Researcher: The target is the bacterial thiamine biosynthesis protein ThiS: MEIQVNGKKMELEQAVTLEELVTMLKYDKRQIAAEVNLEIIEKDKYTEVMLKEGDVVEIVSFMGGGSL

The starting binder is a nanobody: QVQLQESGGGLVQAGGSLRLSCTTSGFIRSIALVSWFRQAPGEEREFVGAILKVDGITDYADSVKGRFTISRDNAKNTFYLQMNSLKTEDTAVYYCAARVFPRSFGGPGNPFDYWGQGTQVTVSS

This is the structural model for those sequences.
């Protein structure tokens, strides 16, 4: 399946939750904010949001916080 | 599209306290987080701390942990930097900045970071 993350296409072998996606991308979820299809997703919902074909994910991290 | 304005800077004695405000306006719904930075004369701009707008989670540079606290008042679209136990080395121009969510349709070529003009904090011994 294919999604977009920060404007880049990303191919996934299987469906993943937002939690799994941010872990795969090596983000610390305490240092980011995330939107799926223009809706901000609260941290306690990351495990409940299942990403699907064509989803648009945007992830923003602290401007001067740690690197990844 | 997003404007930020700092206020509350001034002269304060070492050991004292000061609270800075960062008022946001414009397309504020796009703001993901607000950060505070500072720059002393002849130095590089230094990260001070940040707050996630929706979750309220904060992070701080080691040099200010335990002394500085960032908070928000979403009803007033304002972010605060409470500075306690101030030291002369805290003397700097303090800036707030907003990082916004990129637009999904090709993310703008525009900077997605917006900056205030800065406010001077001077800590005298």
């Amino acid at each position: 399946m294919e999604i977009q993350v920060n404007g880049k296409k990303m191919e996934l072998e299987q469906a993943v939750t937002l939690e799994e996606l941010v872990t795969m991308l090596k983000y610390d979820k305490r240092q980011i904010a995330a939107e799926v299809n223009l809706e901000i997703i609260e941290k306690d919902k990351y495990t409940e949001v299942m990403l699907k074909e064509g989803d648009v994910v945007e992830i923003v991290s602290f401007m001067g916080g740690g690197s990844l | 599209q997003v404007q930020l304005q700092e206020s509350g800077g001034g002269l304060v004695q070492a050991g004292g306290s000061l609270r800075l405000s960062c008022t946001t306006s414009g397309f504020i719904r796009s703001i993901a987080l607000v950060s505070w930075f500072r720059q002393a004369p002849g130095e590089e701009r230094e990260f001070v701390g940040a707050i996630l707008k929706v979750d309220g989670i904060t992070d701080y540079a080691d040099s200010v942990k335990g002394r500085f606290t960032i908070s928000r008042d979403n009803a007033k679209n304002t972010f605060y930097l409470q500075m306690n136990s101030l030291k002369t080395e805290d003397t700097a121009v303090y800036y707030c900045a907003a990082r916004v969510f990129p637009r999904s349709f090709g993310g703008p070529g525009n900077p997605f970071d917006y900056w205030g003009q800065g406010t001077q904090v001077t800590v005298s011994s």

Where does it sit?

Modeller: Against the target's strand residues Ile32 to Glu35, Glu58, Val60 and Ser61, with Ile40 and Phe62 in loops and Lys43 in a helix. Numbering is sequential along each chain, not by an antibody scheme. The structures are computed, so every effect on binding is a prediction, not a measurement.

Researcher: In the binder's CDR2, Ala50 touches target Phe62, and Leu52 touches target Ile32 and Phe62. Does a candidate with Ala50→Pro and Leu52→Tyr bind less well than the start, our first reference?

Modeller: Yes, far less well in the prediction. No reliable pose emerges. Proline may distort the backbone, or tyrosine may crowd the site.

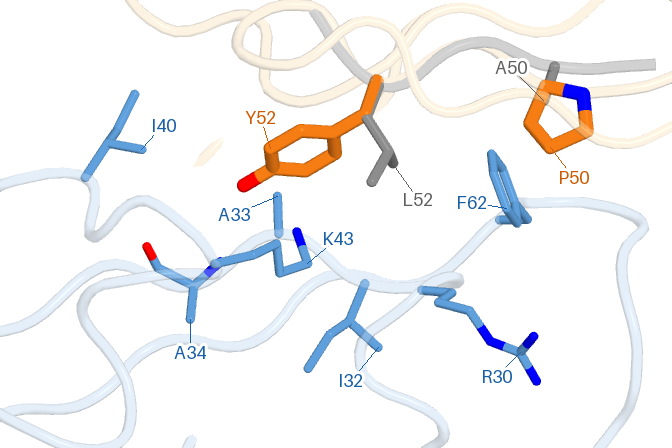
Leu52→Tyr and Ala50→Pro on the earlier pose, with old side chains gray, new ones orange and target residues, including Ile32 and Phe62, blue. In every panel, a dashed line is a polar contact in that particular model; the text follows the consensus of the predictions, so the two can differ.

Researcher: CDR2's Ile57 rests on target Arg30, and Asp59 on target Phe62. Could Ile57→Leu with Asp59→Gly give a tighter hold?

Modeller: No, the predicted hold is looser. The placement is uncertain, though glycine would remove a side chain from beside Phe62, which may contribute.

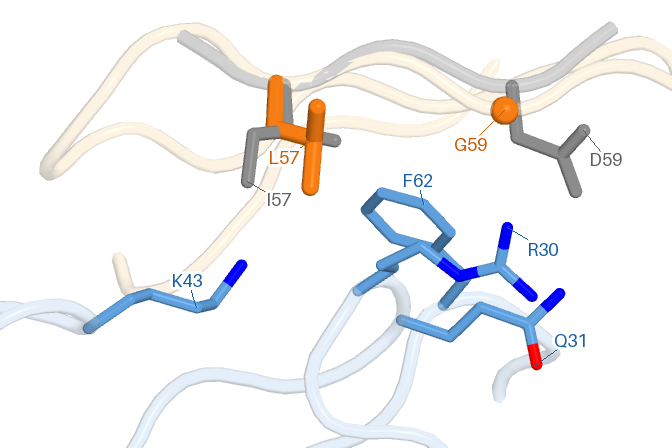
Ile57→Leu and Asp59→Gly near target Arg30 and Phe62.

Researcher: CDR3's Phe105 has no lasting contact with the target. How does Phe105→His fare?

Modeller: About equally, by prediction, so the reference stays. Histidine makes no lasting contact either, which probably explains the tolerance.

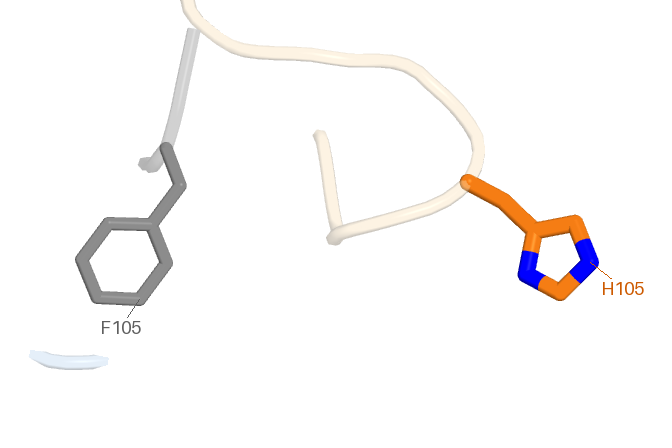
Phe105→His, with the old binder on the new pose and no target residue close enough to draw.

Researcher: In CDR3, Arg99 touches target Val60 and Met63 and hydrogen-bonds to the Ser61 backbone. Binder Phe101 lies against target Ala33, Ala34, Glu35, Ile40, Glu58 and Val60. Is binding preserved, improved or reduced after Arg99→Lys with Phe101→Val?

Modeller: Predicted binding is greatly reduced, without a dependable pose. Valine probably cannot cover the ring's patch, and lysine may miss the hydrogen bond, but the two effects are entangled.

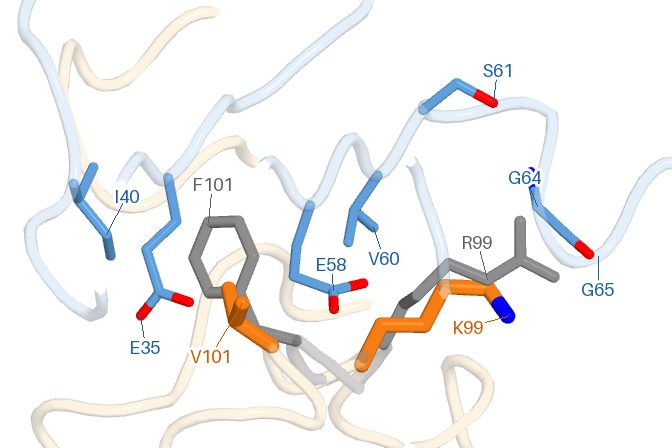
Phe101→Val and Arg99→Lys near target Ile40, Val60 and Ser61.

Researcher: CDR1's Ser35 makes no consistent contact. Does Ser35→Ile, with Arg99→Phe at the position facing target Val60 and Ser61, bind less well?

Modeller: Yes, it is predicted to bind less well. Its pose is unresolved, but phenylalanine's side chain cannot donate arginine's hydrogen bond, one possible cost.

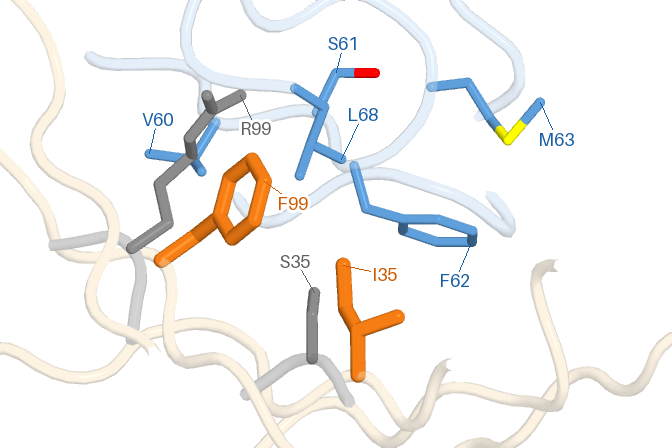
Arg99→Phe and Ser35→Ile near target Val60, Ser61 and Phe62.

Researcher: CDR2's Val54 touches target Ile40, and CDR3's Pro102 touches target Glu58. Could Val54→Ile with Pro102→Gly tighten the hold?

Modeller: Yes, the modelled hold is tighter, and this becomes the reference. Ile54 meets target Glu42, and the Gly102 backbone hydrogen-bonds to Glu58. Binder Leu52 and Asn110 gain contacts with target Gln31 and Asn6 respectively, and binder Gly109 forms a backbone hydrogen bond with target Gly7. Replacing proline frees a backbone NH and may let CDR3 settle better, though either swap could be responsible.

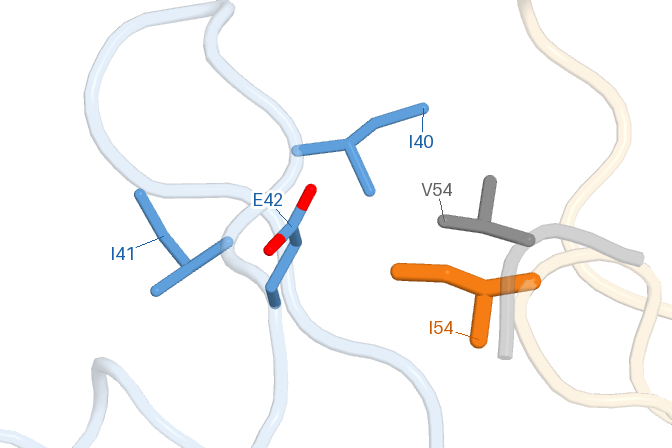
Val54→Ile beside target Ile40, Ile41 and Glu42.

Researcher: Alongside Gly102's bond to target Glu58, binder Ser104 now hydrogen-bonds to target Glu35. How does Gly102→Tyr with Ser104→Arg fare?

Modeller: It fares worse in the prediction. Tyr102 keeps the backbone bond and Arg104 forms a salt bridge with Glu35, but binder Arg103 trades target Leu38 for Glu58, and the contacts with target Asn6 and Gly7 vanish. The larger side chains may rearrange the loop at a cost the bridge cannot repay.

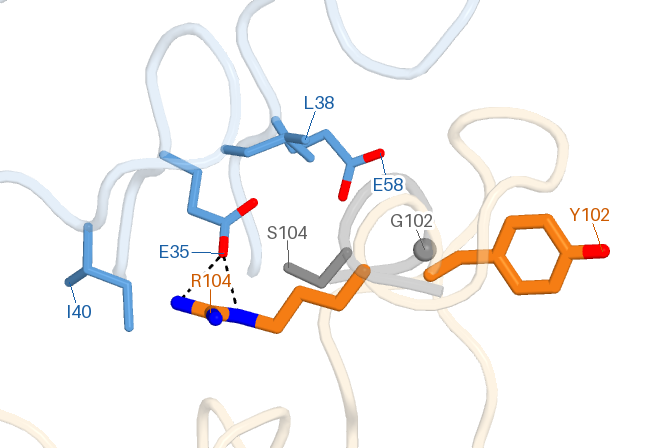
Ser104→Arg and Gly102→Tyr near target Glu35, Leu38 and Glu58.

Researcher: CDR2's Ile51 grazes target Phe62, while Arg99 rests on target Val60. Is binding preserved, improved or reduced after Ile51→His with Arg99→Leu?

Modeller: Computed binding is sharply reduced, with no convincing placement. Leucine lacks arginine's reach and polar tip, and histidine might disturb CDR2's own packing.

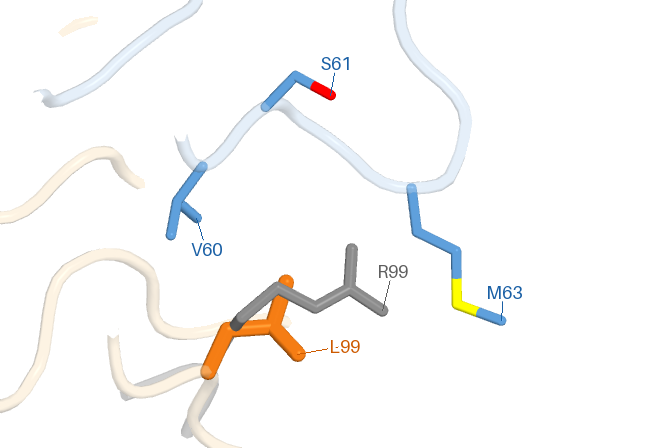
Arg99→Leu on the earlier pose, near target Val60, Ser61 and Met63.

Researcher: Binder Phe101 still covers the patch around target Ala33, Ile40 and Val60. Does Phe101→His alone bind less well?

Modeller: Yes, far less well by prediction, and no pose is trustworthy. Here the loss traces to one swap. A smaller, more polar ring seems a poor match for those nonpolar side chains.

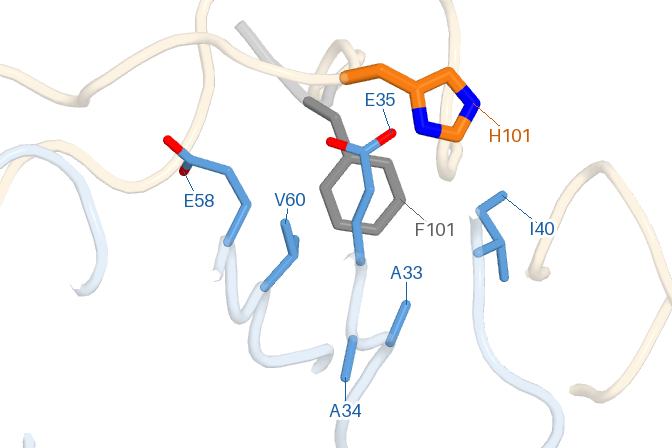
Phe101→His among target Ala33, Ala34, Glu35, Ile40, Glu58 and Val60.

Researcher: Gly102 bonds to target Glu58, and CDR3's Asn110 touches target Asn6. Could Gly102→Arg with Asn110→Glu give a tighter hold?

Modeller: No, the expected hold stays similar, and the reference stands. Arg102 keeps the backbone bond and leans on Glu58, while binder Arg103 gains a salt bridge with target Glu35. Contacts with target Asn6, Gly7, Val56 and Met63 are lost, so gains and losses may cancel.

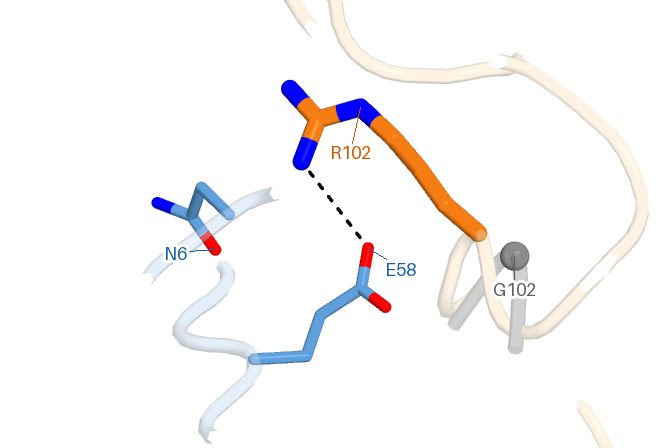
Gly102→Arg near target Asn6 and Glu58.

Researcher: Binder Asp59 lies against target Phe62, and Phe101 against the target's Ile40 and Val60 patch. How does Asp59→Leu with Phe101→Asn fare?

Modeller: Far worse, as modelled, with no settled pose. Small, polar asparagine probably shares histidine's difficulty, although leucine may contribute.

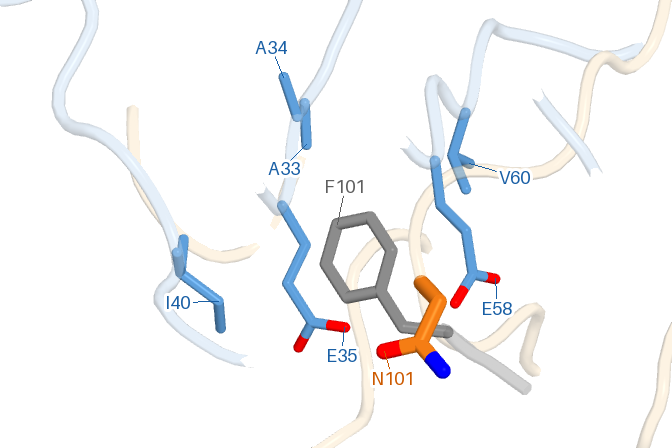
Phe101→Asn on the earlier pose, near target Ala33, Ile40 and Val60.

Researcher: CDR1's Ile28 has no stable contact, and CDR2's Ile57 touches target Arg30. Is binding preserved, improved or reduced after Ile28→Thr with Ile57→Val?

Modeller: Predicted binding is improved, and both swaps enter the reference. The pose shifts, with Val57 on target Phe62 and Thr28 still without a stable partner. Binder Arg29 gains a salt bridge with target Glu35, and binder Ser30 and Ile54 reach target Ile40. Binder Leu33 leaves target Ser61, and framework Phe37 and Phe47 leave target Met63. The benefit may come from this reseating, which neither swap can claim alone.

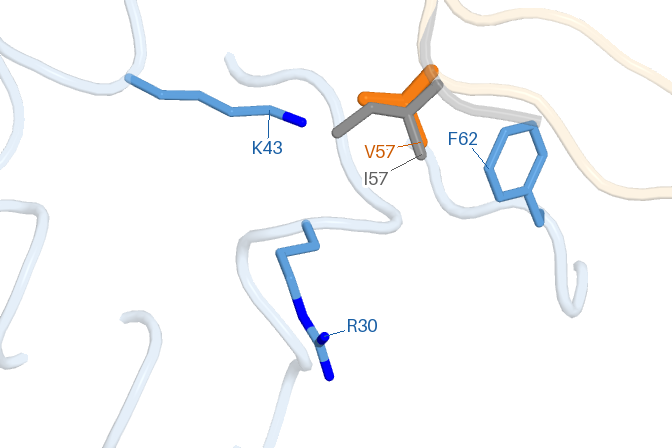
Ile57→Val near target Arg30, Lys43 and Phe62.

Researcher: CDR3's Phe112 makes no persistent target contact. Does Phe112→Ala bind less well?

Modeller: No, it is predicted to bind better and becomes the reference. Alanine makes no persistent contact either, so the contacts do not explain the gain.

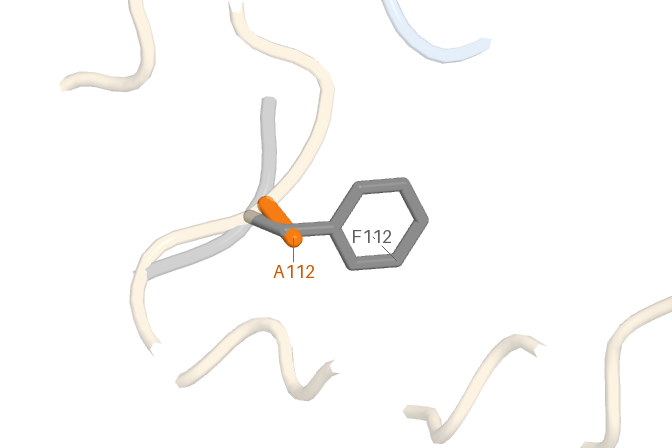
Phe112→Ala, with no target residue close enough to draw.

Researcher: Binder Arg29 pairs with target Glu35, and Ile51 brushes target Phe62. Could Arg29→Lys with Ile51→Phe tighten the hold?

Modeller: No, the computed hold is much looser. Lys29 loses the salt bridge, Phe51 still only brushes Phe62, and binder Arg99 loses its bond to target Ser61. Lysine may lack the necessary geometry despite its charge, or the bulky ring may disturb the binder's packing.

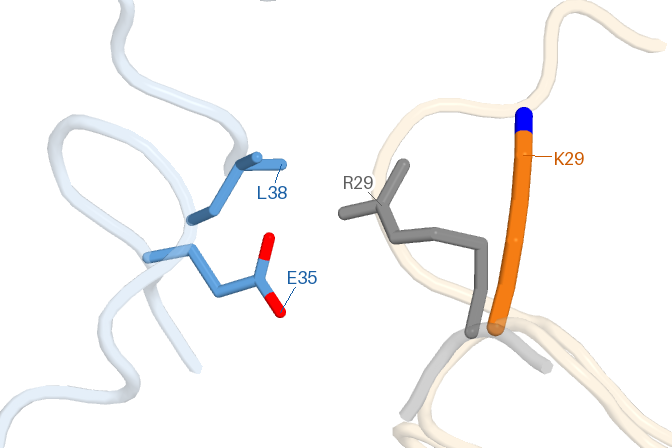
Arg29→Lys near target Glu35 and Leu38.

Researcher: In the reference, Arg99 touches target Val60 and bonds to the Ser61 backbone, while Gly102 now only skims target Glu58. How does Arg99→Phe with Gly102→His fare?

Modeller: It is predicted to fare worse. The pose moves, Phe99 and His102 hardly reach Val60 and Glu58, and binder Arg29 loses target Glu35. Arginine at 99 may help hold the whole binder in register.

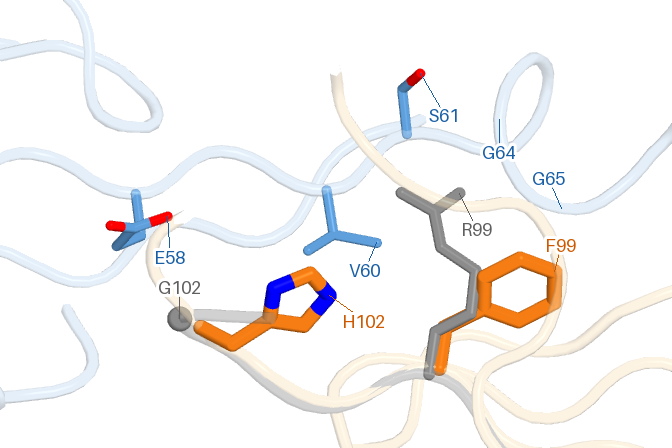
Arg99→Phe and Gly102→His near target Glu58, Val60 and Ser61.

Researcher: Binder Val57 sits on target Phe62, and Arg99 has those same Val60 and Ser61 partners. Is binding preserved, improved or reduced after Val57→Ile with Arg99→Lys?

Modeller: Reduced, in the prediction. Ile57 touches target Arg30 and Phe62, and Lys99 keeps Val60 but lacks the Ser61 bond. Binder Asp55 also loses its packing against target Lys43. Positive charge alone seems insufficient at 99, though Ile57 may share the blame.

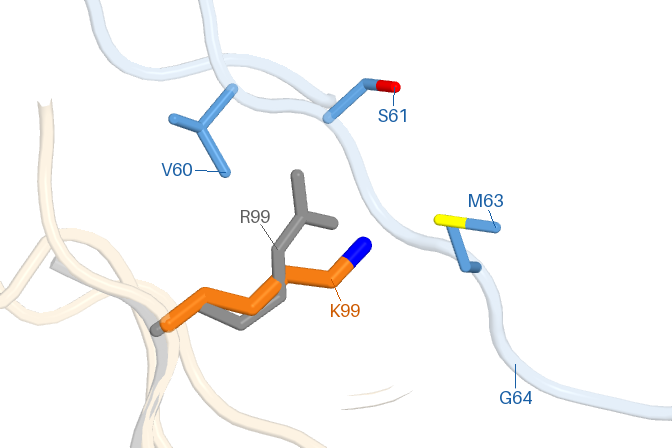
Arg99→Lys near target Val60, Ser61 and Met63.

Researcher: CDR2's Thr58 lightly touches target Phe62, and Phe101 covers its usual patch around target Ile40 and Val60. Does Thr58→Ile with Phe101→His bind less well?

Modeller: Yes, predicted binding is far weaker, with no reliable pose. Histidine alone was already very costly, making it the likelier cause.

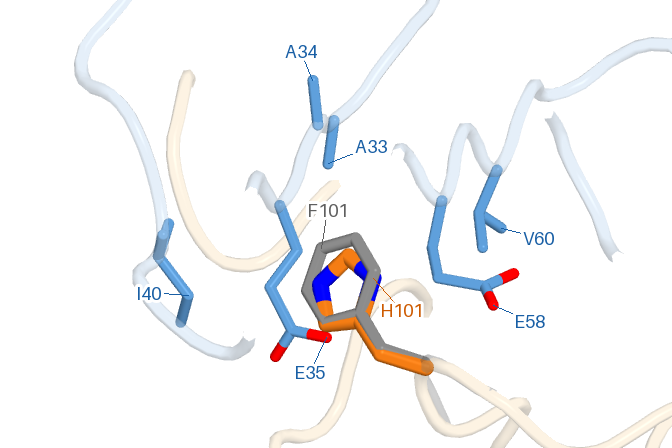
Phe101→His on the earlier pose, near target Ala33, Ile40 and Val60.

Researcher: Which design comes out best overall?

Modeller: The one carrying Ile28→Thr, Val54→Ile, Ile57→Val, Pro102→Gly and Phe112→Ala. It is predicted to bind far better than the start, with moderate confidence in its interface. Its sequence is: QVQLQESGGGLVQAGGSLRLSCTTSGFTRSIALVSWFRQAPGEEREFVGAILKIDGVTDYADSVKGRFTISRDNAKNTFYLQMNSLKTEDTAVYYCAARVFGRSFGGPGNPADYWGQGTQVTVSS

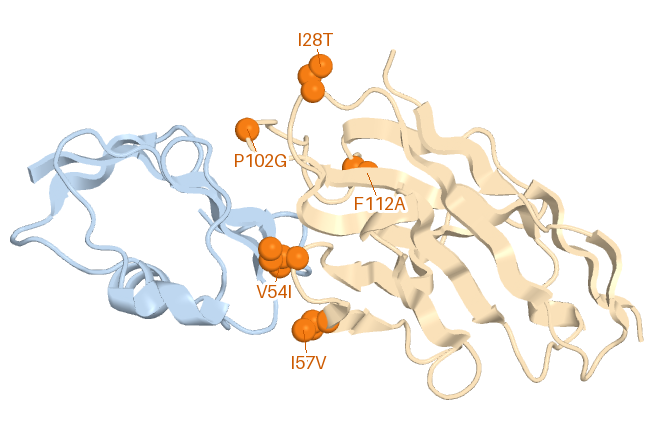
The final complex, with the target pale blue, the binder pale orange and side chains that differ from the start as orange spheres.

Researcher: What does this target want from a binder?

Modeller: The predictions favor phenylalanine at binder position 101, spread over the patch around target Ala33, Ile40 and Val60. They also favor arginine at 99, reaching the target's Ser61 backbone, and at 29, pairing with target Glu35, although neither arginine is ever swapped alone.

Target Phe62 is surrounded by binder Leu33, Ala50, Leu52, Val57 and Asp59, mostly small or medium nonpolar side chains. Binder Ser30 and Ile54 cover target Ile40, and binder Asp55 supplies a negative charge for target Lys43. In CDR3, the favored design has glycine at 102, though arginine is tolerated there in one pairing, and alanine at 112.

The predictions argue most clearly against smaller or polar residues at 101. With the caution that paired swaps require, they also argue against lysine in place of either arginine, nonpolar residues at 99, and proline or aromatic rings at 50 to 52.